Target, a lysozyme from Enterococcus faecalis: MKNMGIKGVVVKLTEGTTYKNPLAPSQITNAKKAGLTVSTYHFSWFENQQEAIDQANYYADYAEELGLSQNSVMVNDAETAPMINADATKVSVYFRDQLVKRGFKNVVHYSSASWFNNNWMEYDVLGKENSWVAEWPANPSANNLLHTDTAAWQWSSKGSFDFVPGINFDYNVDYLGRFTNK

Starting design, a 69-residue minibinder: QEDDENETPEEHAARKIRRREERERQGGGDDPIDGVQFKSFEDILAYVARHPEKAHQFKDIELFMKPPQ

The two are predicted to dock like this:
Amino acid sequence: MKNMGIKGVVVKLTEGTTYKNPLAPSQITNAKKAGLTVSTYHFSWFENQQEAIDQANYYADYAEELGLSQNSVMVNDAETAPMINADATKVSVYFRDQLVKRGFKNVVHYSSASWFNNNWMEYDVLGKENSWVAEWPANPSANNLLHTDTAAWQWSSKGSFDFVPGINFDYNVDYLGRFTNK
Amino acid sequence: QEDDENETPEEHAARKIRRREERERQGGGDDPIDGVQFKSFEDILAYVARHPEKAHQFKDIELFMKPPQ
Repeated sequence: MKNMGIKGVVVKLTEGTTYKNPLAPSQITNAKKAGLTVSTYHFSWFENQQEAIDQANYYADYAEELGLSQNSVMVNDAETAPMINADATKVSVYFRDQLVKRGFKNVVHYSSASWFNNNWMEYDVLGKENSWVAEWPANPSANNLLHTDTAAWQWSSKGSFDFVPGINFDYNVDYLGRFTNK
Repeated sequence: QEDDENETPEEHAARKIRRREERERQGGGDDPIDGVQFKSFEDILAYVARHPEKAHQFKDIELFMKPPQ
């Protein structure tokens, strides 16, 4: 088994306006007990300003219920087709602005490299320092890091540990310390 | 075999959505892990190795590491 030196986690809290992750309280508690830095994400379905505001409020409400600090990182998980049709960058700005109004000032936008490369999620508007990019090379290597000018790179969805077989983990490298510094 | 099993992040996102909808329809509950000392992520892994019914604790969690030196 390869020891990866895991220092942080990002836990799903909400999706849309109708789903709260019922595992989040225990996942956060266990991660904190293990000395990990804890951040969270919202799986985004918004395609206009009002939906972005509603989903930001839904996410912030659950984060407050769970006692998360206003300094914790909040993540816009931008992967759904309705966002592309609605100018994903613009609706992501509405979502971020509402989180900031709720006091959560540390917002990161996650998407695939293709969304950023197609300018659906625009680095010039969102900031590379606020971008978490997924791109999964077949042979990821410490000698070939990708997206090093962004906040973080998701480099695999096939992580495993020998004594916990059958579970695939998403592995991420944190370039700016936003997810791993404490 | 080579790495032609590569799923794109977009394909993965679609499967995540389908799997979540199926779980919600089934009303999945959650039992928190309590009474256990963890000092690292590896301690959580060791616990789940002994208690595989707790493997769901890793669902929808993203793992972060610092860059290699």

The site has three parts. The binder's strand, residues 61 to 65, makes backbone hydrogen bonds with target segments Lys7 to Val10 and Asp170 to Asp174. Its first helix crosses the target's Phe43, Trp45, Asp77 and Glu79. Its second helix and neighboring loops meet the target helix spanning Leu23 to Ala34 and a hydrophobic patch around Phe161.

All structures and effects on binding here come from prediction, not from experiment. Each mutant is built on, and compared with, the best design so far, called the working design. Replaced residues always belong to the binder.

Problem. What happens with aspartate in place of His56 and phenylalanine in place of Gln57?

Solution. The mutant ranks higher and becomes the working design. Loop residue 57 gives up hydrogen bonds to target Ser26 and Asn30, keeps its backbone bond to Gln27, and lays its ring against Gln27 and Asn30. Asp56 only grazes target Leu23, where histidine rested. Covering the target helix with a ring may outweigh the lost bonds, though either replacement could be responsible.

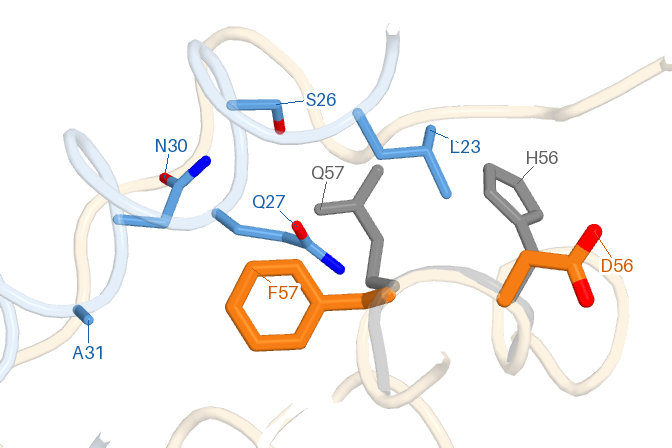
Phenylalanine in place of Gln57 and aspartate in place of His56 near target Leu23, Ser26, Gln27 and Asn30, with old side chains gray, new ones orange and target residues blue. Dashes in these pictures mark polar contacts in a single prediction; the text goes by what most predictions agree on, which may be fewer bonds.

Problem. How does the design respond to glutamine in place of Asp4 and glutamate in place of Asp30?

Solution. Its rank is essentially unchanged, so neither is kept. Residue 4 hardly reaches the target in either form, and residue 30 merely shifts from target Leu23 to Pro22. Both loop positions appear peripheral.

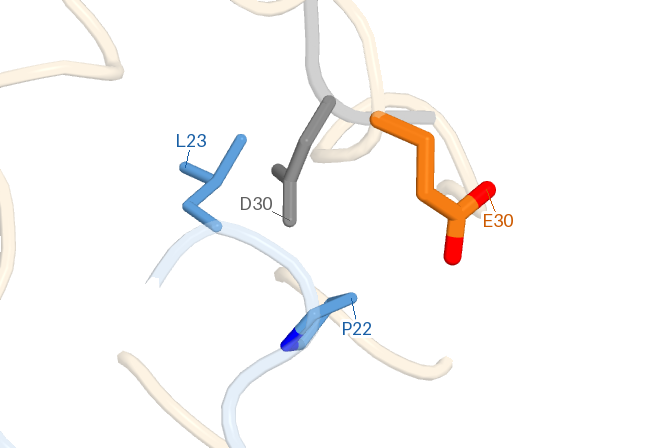
Glutamate in place of Asp30, beside target Pro22 and Leu23.

Problem. What follows from alanine in place of Ile33 and leucine in place of Ile61?

Solution. The modelled interface deteriorates, and the pair is dropped. Loop residue 33 loses its backbone hydrogen bonds to target Ser26 and Asn30. Alanine has the same backbone groups, so the larger side chain may have positioned the loop. In the strand, Leu61 keeps target Val11 and Gln27 but loses Val9.

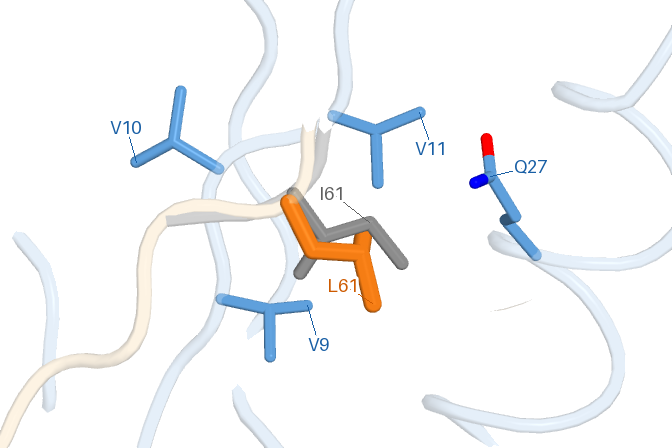
Leucine in place of Ile61, with target Val9, Val11 and Gln27.

Problem. And if leucine in place of Ile61 comes with isoleucine in place of Arg23?

Solution. The predicted effect is positive, and both enter the working design. Arg23, in the first helix, sat near the like charge of target Lys12, whereas isoleucine rests against target Pro22 and Leu23. Leu61 here retains isoleucine's partners. The binder also gains bonds from Glu7 to target Ser157, and from His12 and Arg15 to target Asp170. Trading repulsion for hydrophobic contact plausibly helps the helix settle.

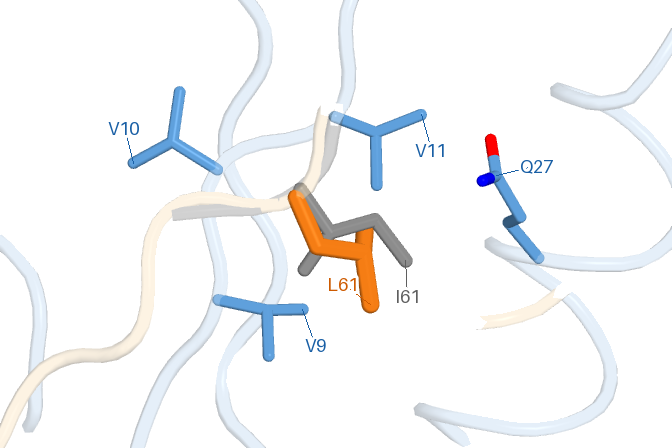
Leucine in place of Ile61, alongside target Val9, Val10, Val11 and Gln27.

Problem. What comes of aspartate in place of Gln37 and tyrosine in place of Lys59?

Solution. The pair is expected to enhance affinity and is carried forward. Tyr59 preserves the loop's contact with target Leu23 and its backbone bond to Gln27, while also reaching Ile167. A broad ring suits these hydrophobic neighbors. Residue 37 has no stable target contact in either form, making tyrosine the likelier, though unproven, contributor.

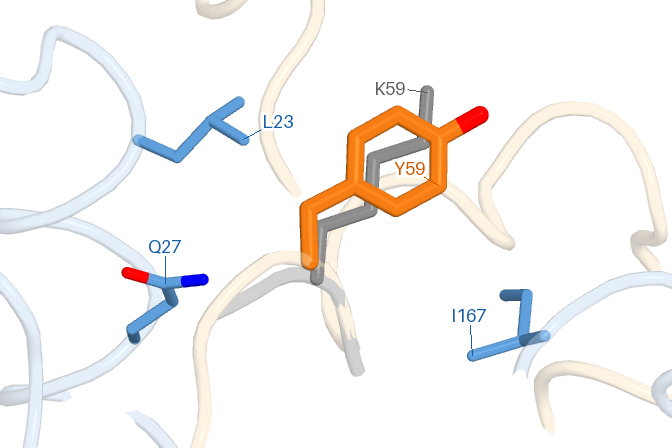
Tyrosine in place of Lys59, among target Leu23, Gln27 and Ile167.

Problem. How does a mutant fare with tyrosine in place of both Ile17 and Glu62?

Solution. It ranks much lower and is discarded. In the strand, Tyr62 keeps its backbone pairing with target Val10 and finds a hydrogen bond to Asp77, but forfeits glutamate's bonds to Gln154 and Asn172. Those may matter more than escaping the like charge of target Asp170. In the first helix, Tyr17 retains target Trp45 but exchanges Phe43 for Glu15.

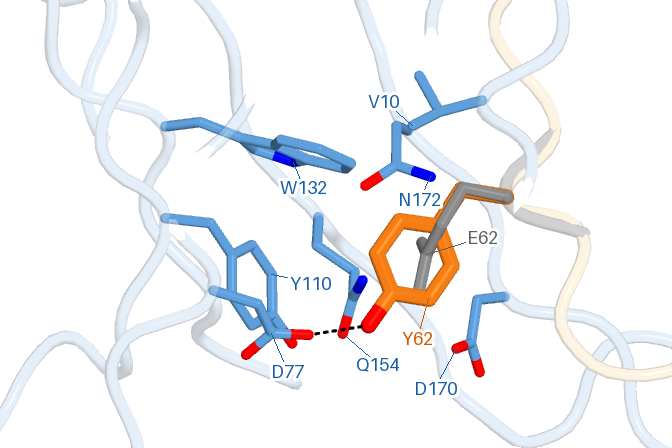
Tyrosine in place of Glu62, with target Val10, Asp77, Gln154 and Asn172.

Problem. What about isoleucine in place of Lys39 and leucine in place of Phe41?

Solution. The predicted effect is negative, and the working design stands. Phe41, in the second helix, spans target Ile6, Leu36 and Phe161, while leucine reaches only Ile6. The backbone bond from binder Ser40 to target Ala34 also disappears. Residue 39 stays marginal, so an underfilled hydrophobic patch is the likely explanation.

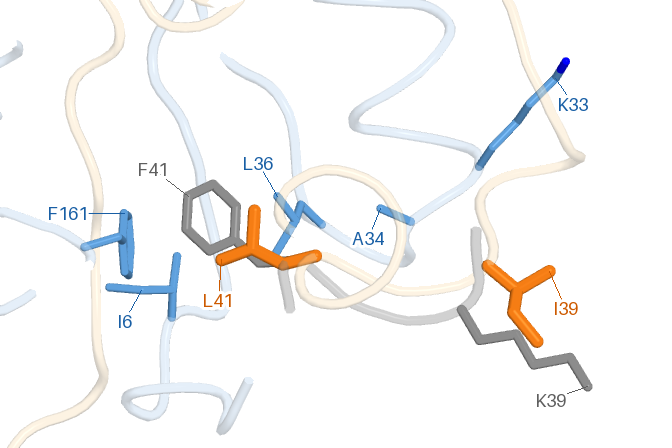
Leucine in place of Phe41 and isoleucine in place of Lys39, near target Ile6, Ala34, Leu36 and Phe161.

Problem. What results from arginine in place of Ile23 and histidine in place of Asp56?

Solution. The modelled interface deteriorates sharply, so these returns to the starting residues are rejected. Arg23 loses target Pro22 and again approaches the positive Lys12. Residue 56 touches target Leu23 either way, which points toward position 23 without isolating it.

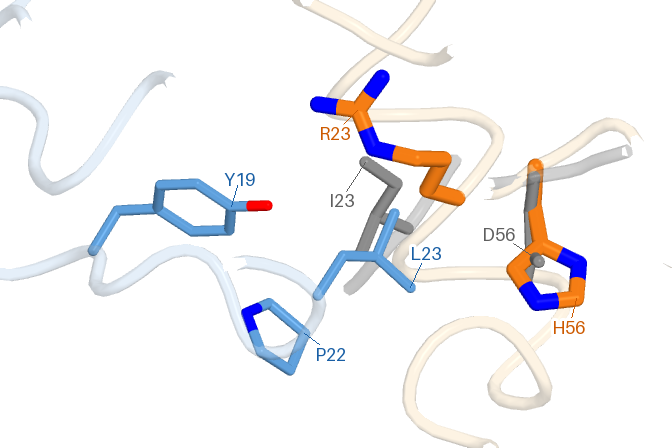
Arginine in place of Ile23 and histidine in place of Asp56, by target Tyr19, Pro22 and Leu23.

Problem. Where do serine in place of Glu7 and glycine in place of Glu62 leave the design?

Solution. It ranks far lower, and neither is retained. Gly62 keeps only the backbone pairing with target Val10, losing the bonds to Gln154 and Asn172 and contacts including Tyr41 and Trp132. Glycine probably leaves a cavity and loosens the strand. Loop residue 7 also lets go of target Trp136 and Ser157.

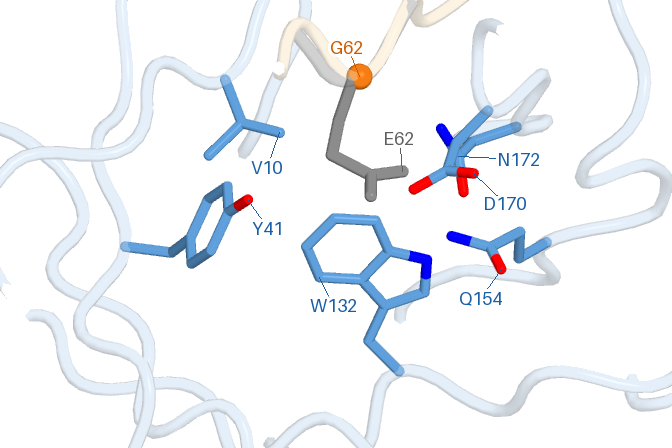
Glycine in place of Glu62, with target Tyr41, Trp132, Gln154 and Asn172.

Problem. What is the effect of proline in place of Ala13 and histidine in place of Phe58?

Solution. The pair is expected to reduce affinity greatly and is set aside. Loop residue Phe58 lies against target Val164 and Phe169, but the smaller, more polar histidine only brushes Phe169. Pro13 still touches target Glu79, yet may distort the first helix, where His12 loses its bond to that residue.

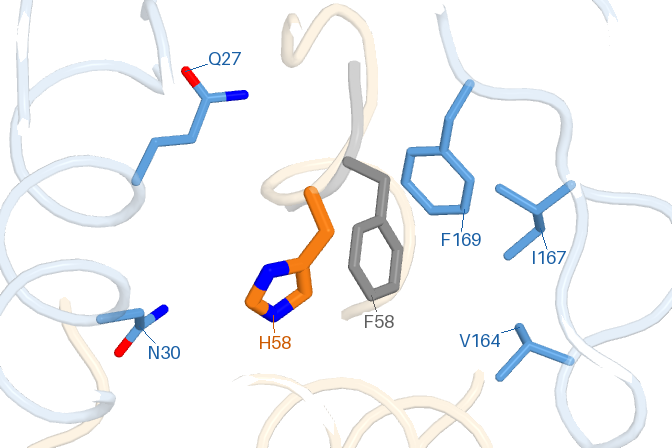
Histidine in place of Phe58, near target Val164, Ile167 and Phe169.

Problem. How do arginine in place of Phe58 and isoleucine in place of Leu61 compare?

Solution. The predicted effect is strongly negative, and the mutant is dropped. Arg58 reaches target Asn168 and Phe169 but leaves Val164, bringing charge to a hydrophobic surface. Ile61 trades target Val11 for Val9. Since isoleucine served in earlier working designs, arginine is the stronger suspect.

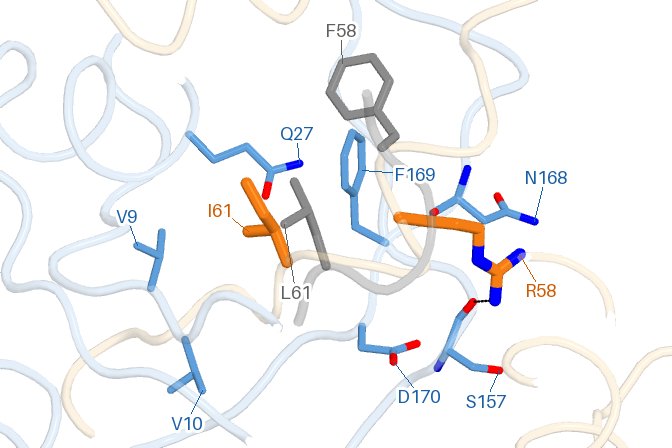
Arginine in place of Phe58 and isoleucine in place of Leu61 near target Val9, Gln27, Asn168 and Phe169, with the old binder laid onto the new pose.

Problem. What do histidine in place of Lys16 and leucine in place of Val36 do?

Solution. The mutant ranks much lower and is not kept. From the first helix, Lys16 forms salt bridges with target Asp77 and Glu79. Histidine, shorter and mostly neutral, keeps only the contact with Phe43. Loop residue 36 remains at the fringe, so lost charge pairing is the probable cause.

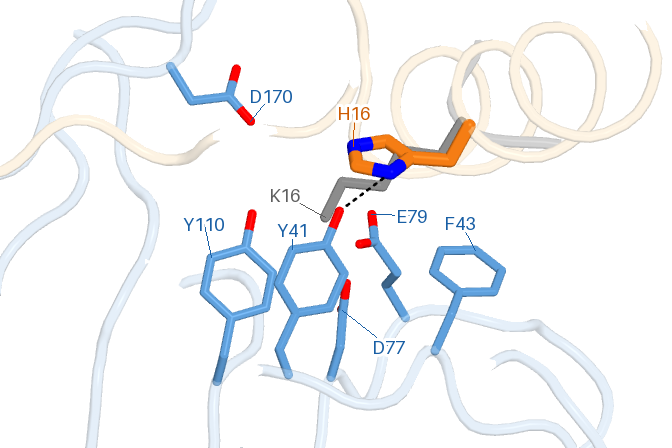
Histidine in place of Lys16, with target Phe43, Asp77 and Glu79.

Problem. What happens with threonine in place of Phe41 and methionine in place of Glu62?

Solution. The modelled interface deteriorates severely, and both are rejected. Thr41 has no lasting hold on the target. Met62 still lies against target Tyr41 and Trp132, but lacks the bonds to Gln154 and Asn172. Either loss could matter, although tyrosine, glycine and methionine at 62 all sacrifice those same bonds.

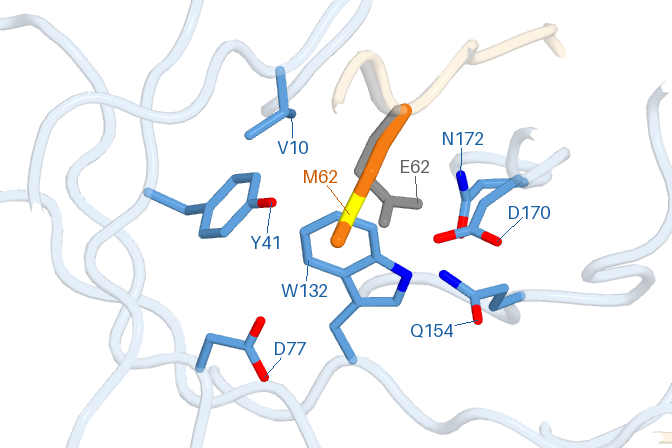
Methionine in place of Glu62, among target Tyr41, Trp132, Gln154 and Asn172.

Problem. What follows from valine in place of Ala13 and glutamate in place of Gly29?

Solution. The predicted effect is neutral, and the working design stays. Val13 touches target Glu79 as alanine did. Loop residue Glu29 gains target Leu23 and a hydrogen bond to Ser26, while the first helix sheds some contact with Glu79 and Phe43. Gains and losses may cancel.

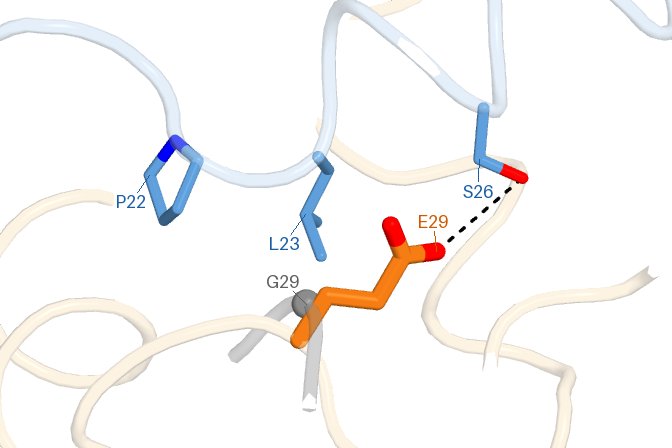
Glutamate in place of Gly29, beside target Pro22, Leu23 and Ser26.

Problem. What about phenylalanine in place of Glu7 and tyrosine in place of Pro67?

Solution. The mutant ranks about level and is not adopted. Phe7 lies against target Ser157 and Lys158 without glutamate's hydrogen bond. Just beyond the strand, Tyr67 loses target Val173 but gains Leu145 and a backbone bond to Asp174. The bond from Glu7 seems dispensable, suggesting that glycine at 62 drove the earlier decline.

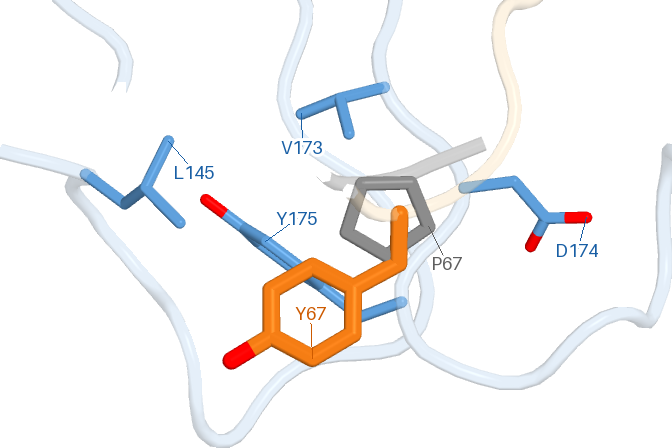
Tyrosine in place of Pro67, with target Leu145, Val173, Asp174 and Tyr175.

Problem. How does the design fare with arginine in place of His12 and serine in place of Phe58?

Solution. The pair is expected to reduce affinity substantially and is discarded. Arg12 forms a salt bridge with target Asp170, but histidine's bond to Glu79 goes, as does the bridge from binder Arg15 to Asp170. Ser58 makes no stable target contact. Like histidine and arginine there, it leaves target Val164, which may be the shared weakness.

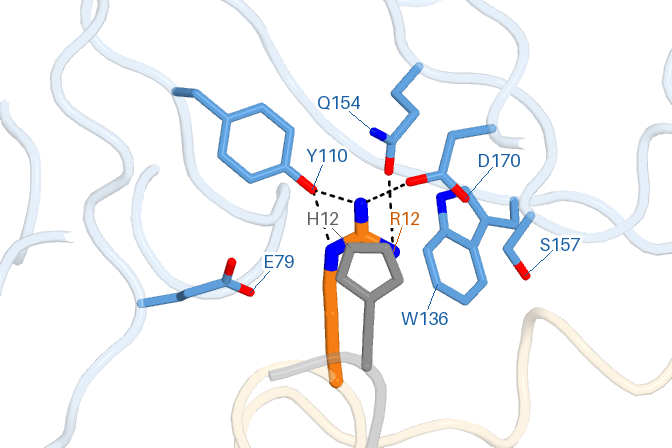
Arginine in place of His12, near target Glu79, Trp136 and Asp170.

Problem. What comes of leucine in place of Ile17 and aspartate in place of Ser40?

Solution. The predicted effect is strongly negative, so neither is kept. Leu17 holds target Trp45 but loses Phe43, and Asp40 loses the backbone hydrogen bond to target Ala34. The Phe43 contact also vanished in a neutral mutant, so a disturbed loop at 40 may matter more. The contacts do not fully explain so large a drop.

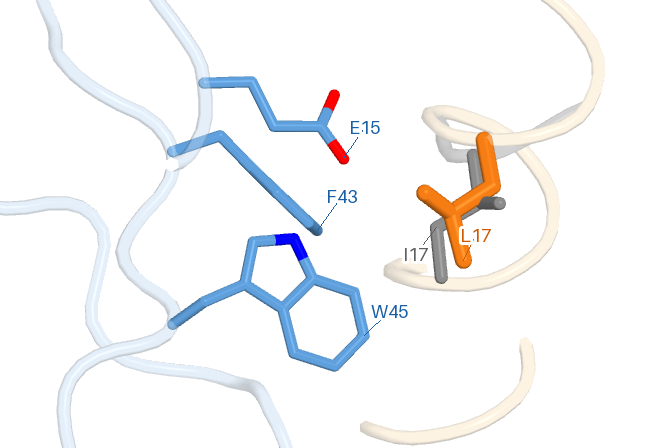
Leucine in place of Ile17, with target Glu15, Phe43 and Trp45.

Problem. What results from glutamine in place of Glu5 and lysine in place of Pro9?

Solution. The rank hardly moves, and the working design stands. Gln5 loses a backbone bond to target Lys158, while Lys9, early in the first helix, adds target Ala134 and Trp136 to its contact with Ser112. This end of the binder appears tolerant.

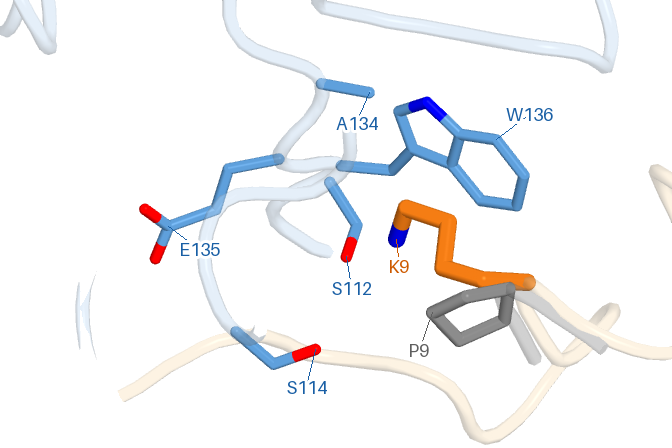
Lysine in place of Pro9, near target Ser112, Ala134 and Trp136.

The best design overall carries Ile23, Asp37, Asp56, Phe57, Tyr59 and Leu61. It ranks far higher than the start, and its interface is predicted with confidence.

Final design: QEDDENETPEEHAARKIRRREEIERQGGGDDPIDGVDFKSFEDILAYVARHPEKADFFYDLELFMKPPQ

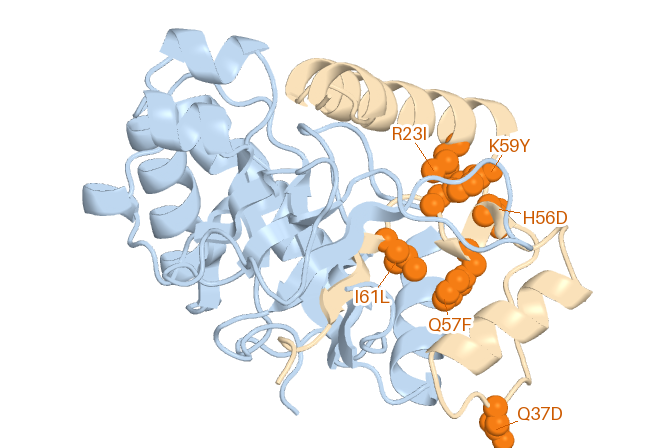
The whole final complex, with the target pale blue, the binder pale orange and side chains that differ from the start as orange spheres.

What does this target want? Because replacements came in pairs, the preferences are inferences. The predictions favor a binder strand paired through its backbone, with glutamate at 62 bonding to target Gln154 and Asn172. Its hydrophobic neighbors Leu63, Phe64 and Met65 make extensive contact but were never varied.

They also favor aromatic side chains in the binder's second helix and following loop: phenylalanine at 41 against target Ile6, Leu36 and Phe161, phenylalanine at 58 against Val164 and Phe169, and rings at 57 and 59 along the target helix. The first helix does best with lysine at 16 facing target Asp77 and Glu79, and isoleucine at 17 and 23. Binder Ile33 and Ser40 seem worth keeping for their backbone bonds.

The predictions disfavor smaller or polar side chains at 41 and 58, loss of the hydrogen bonds at 62 or the charge at 16, and a positive charge at 23 near target Lys12.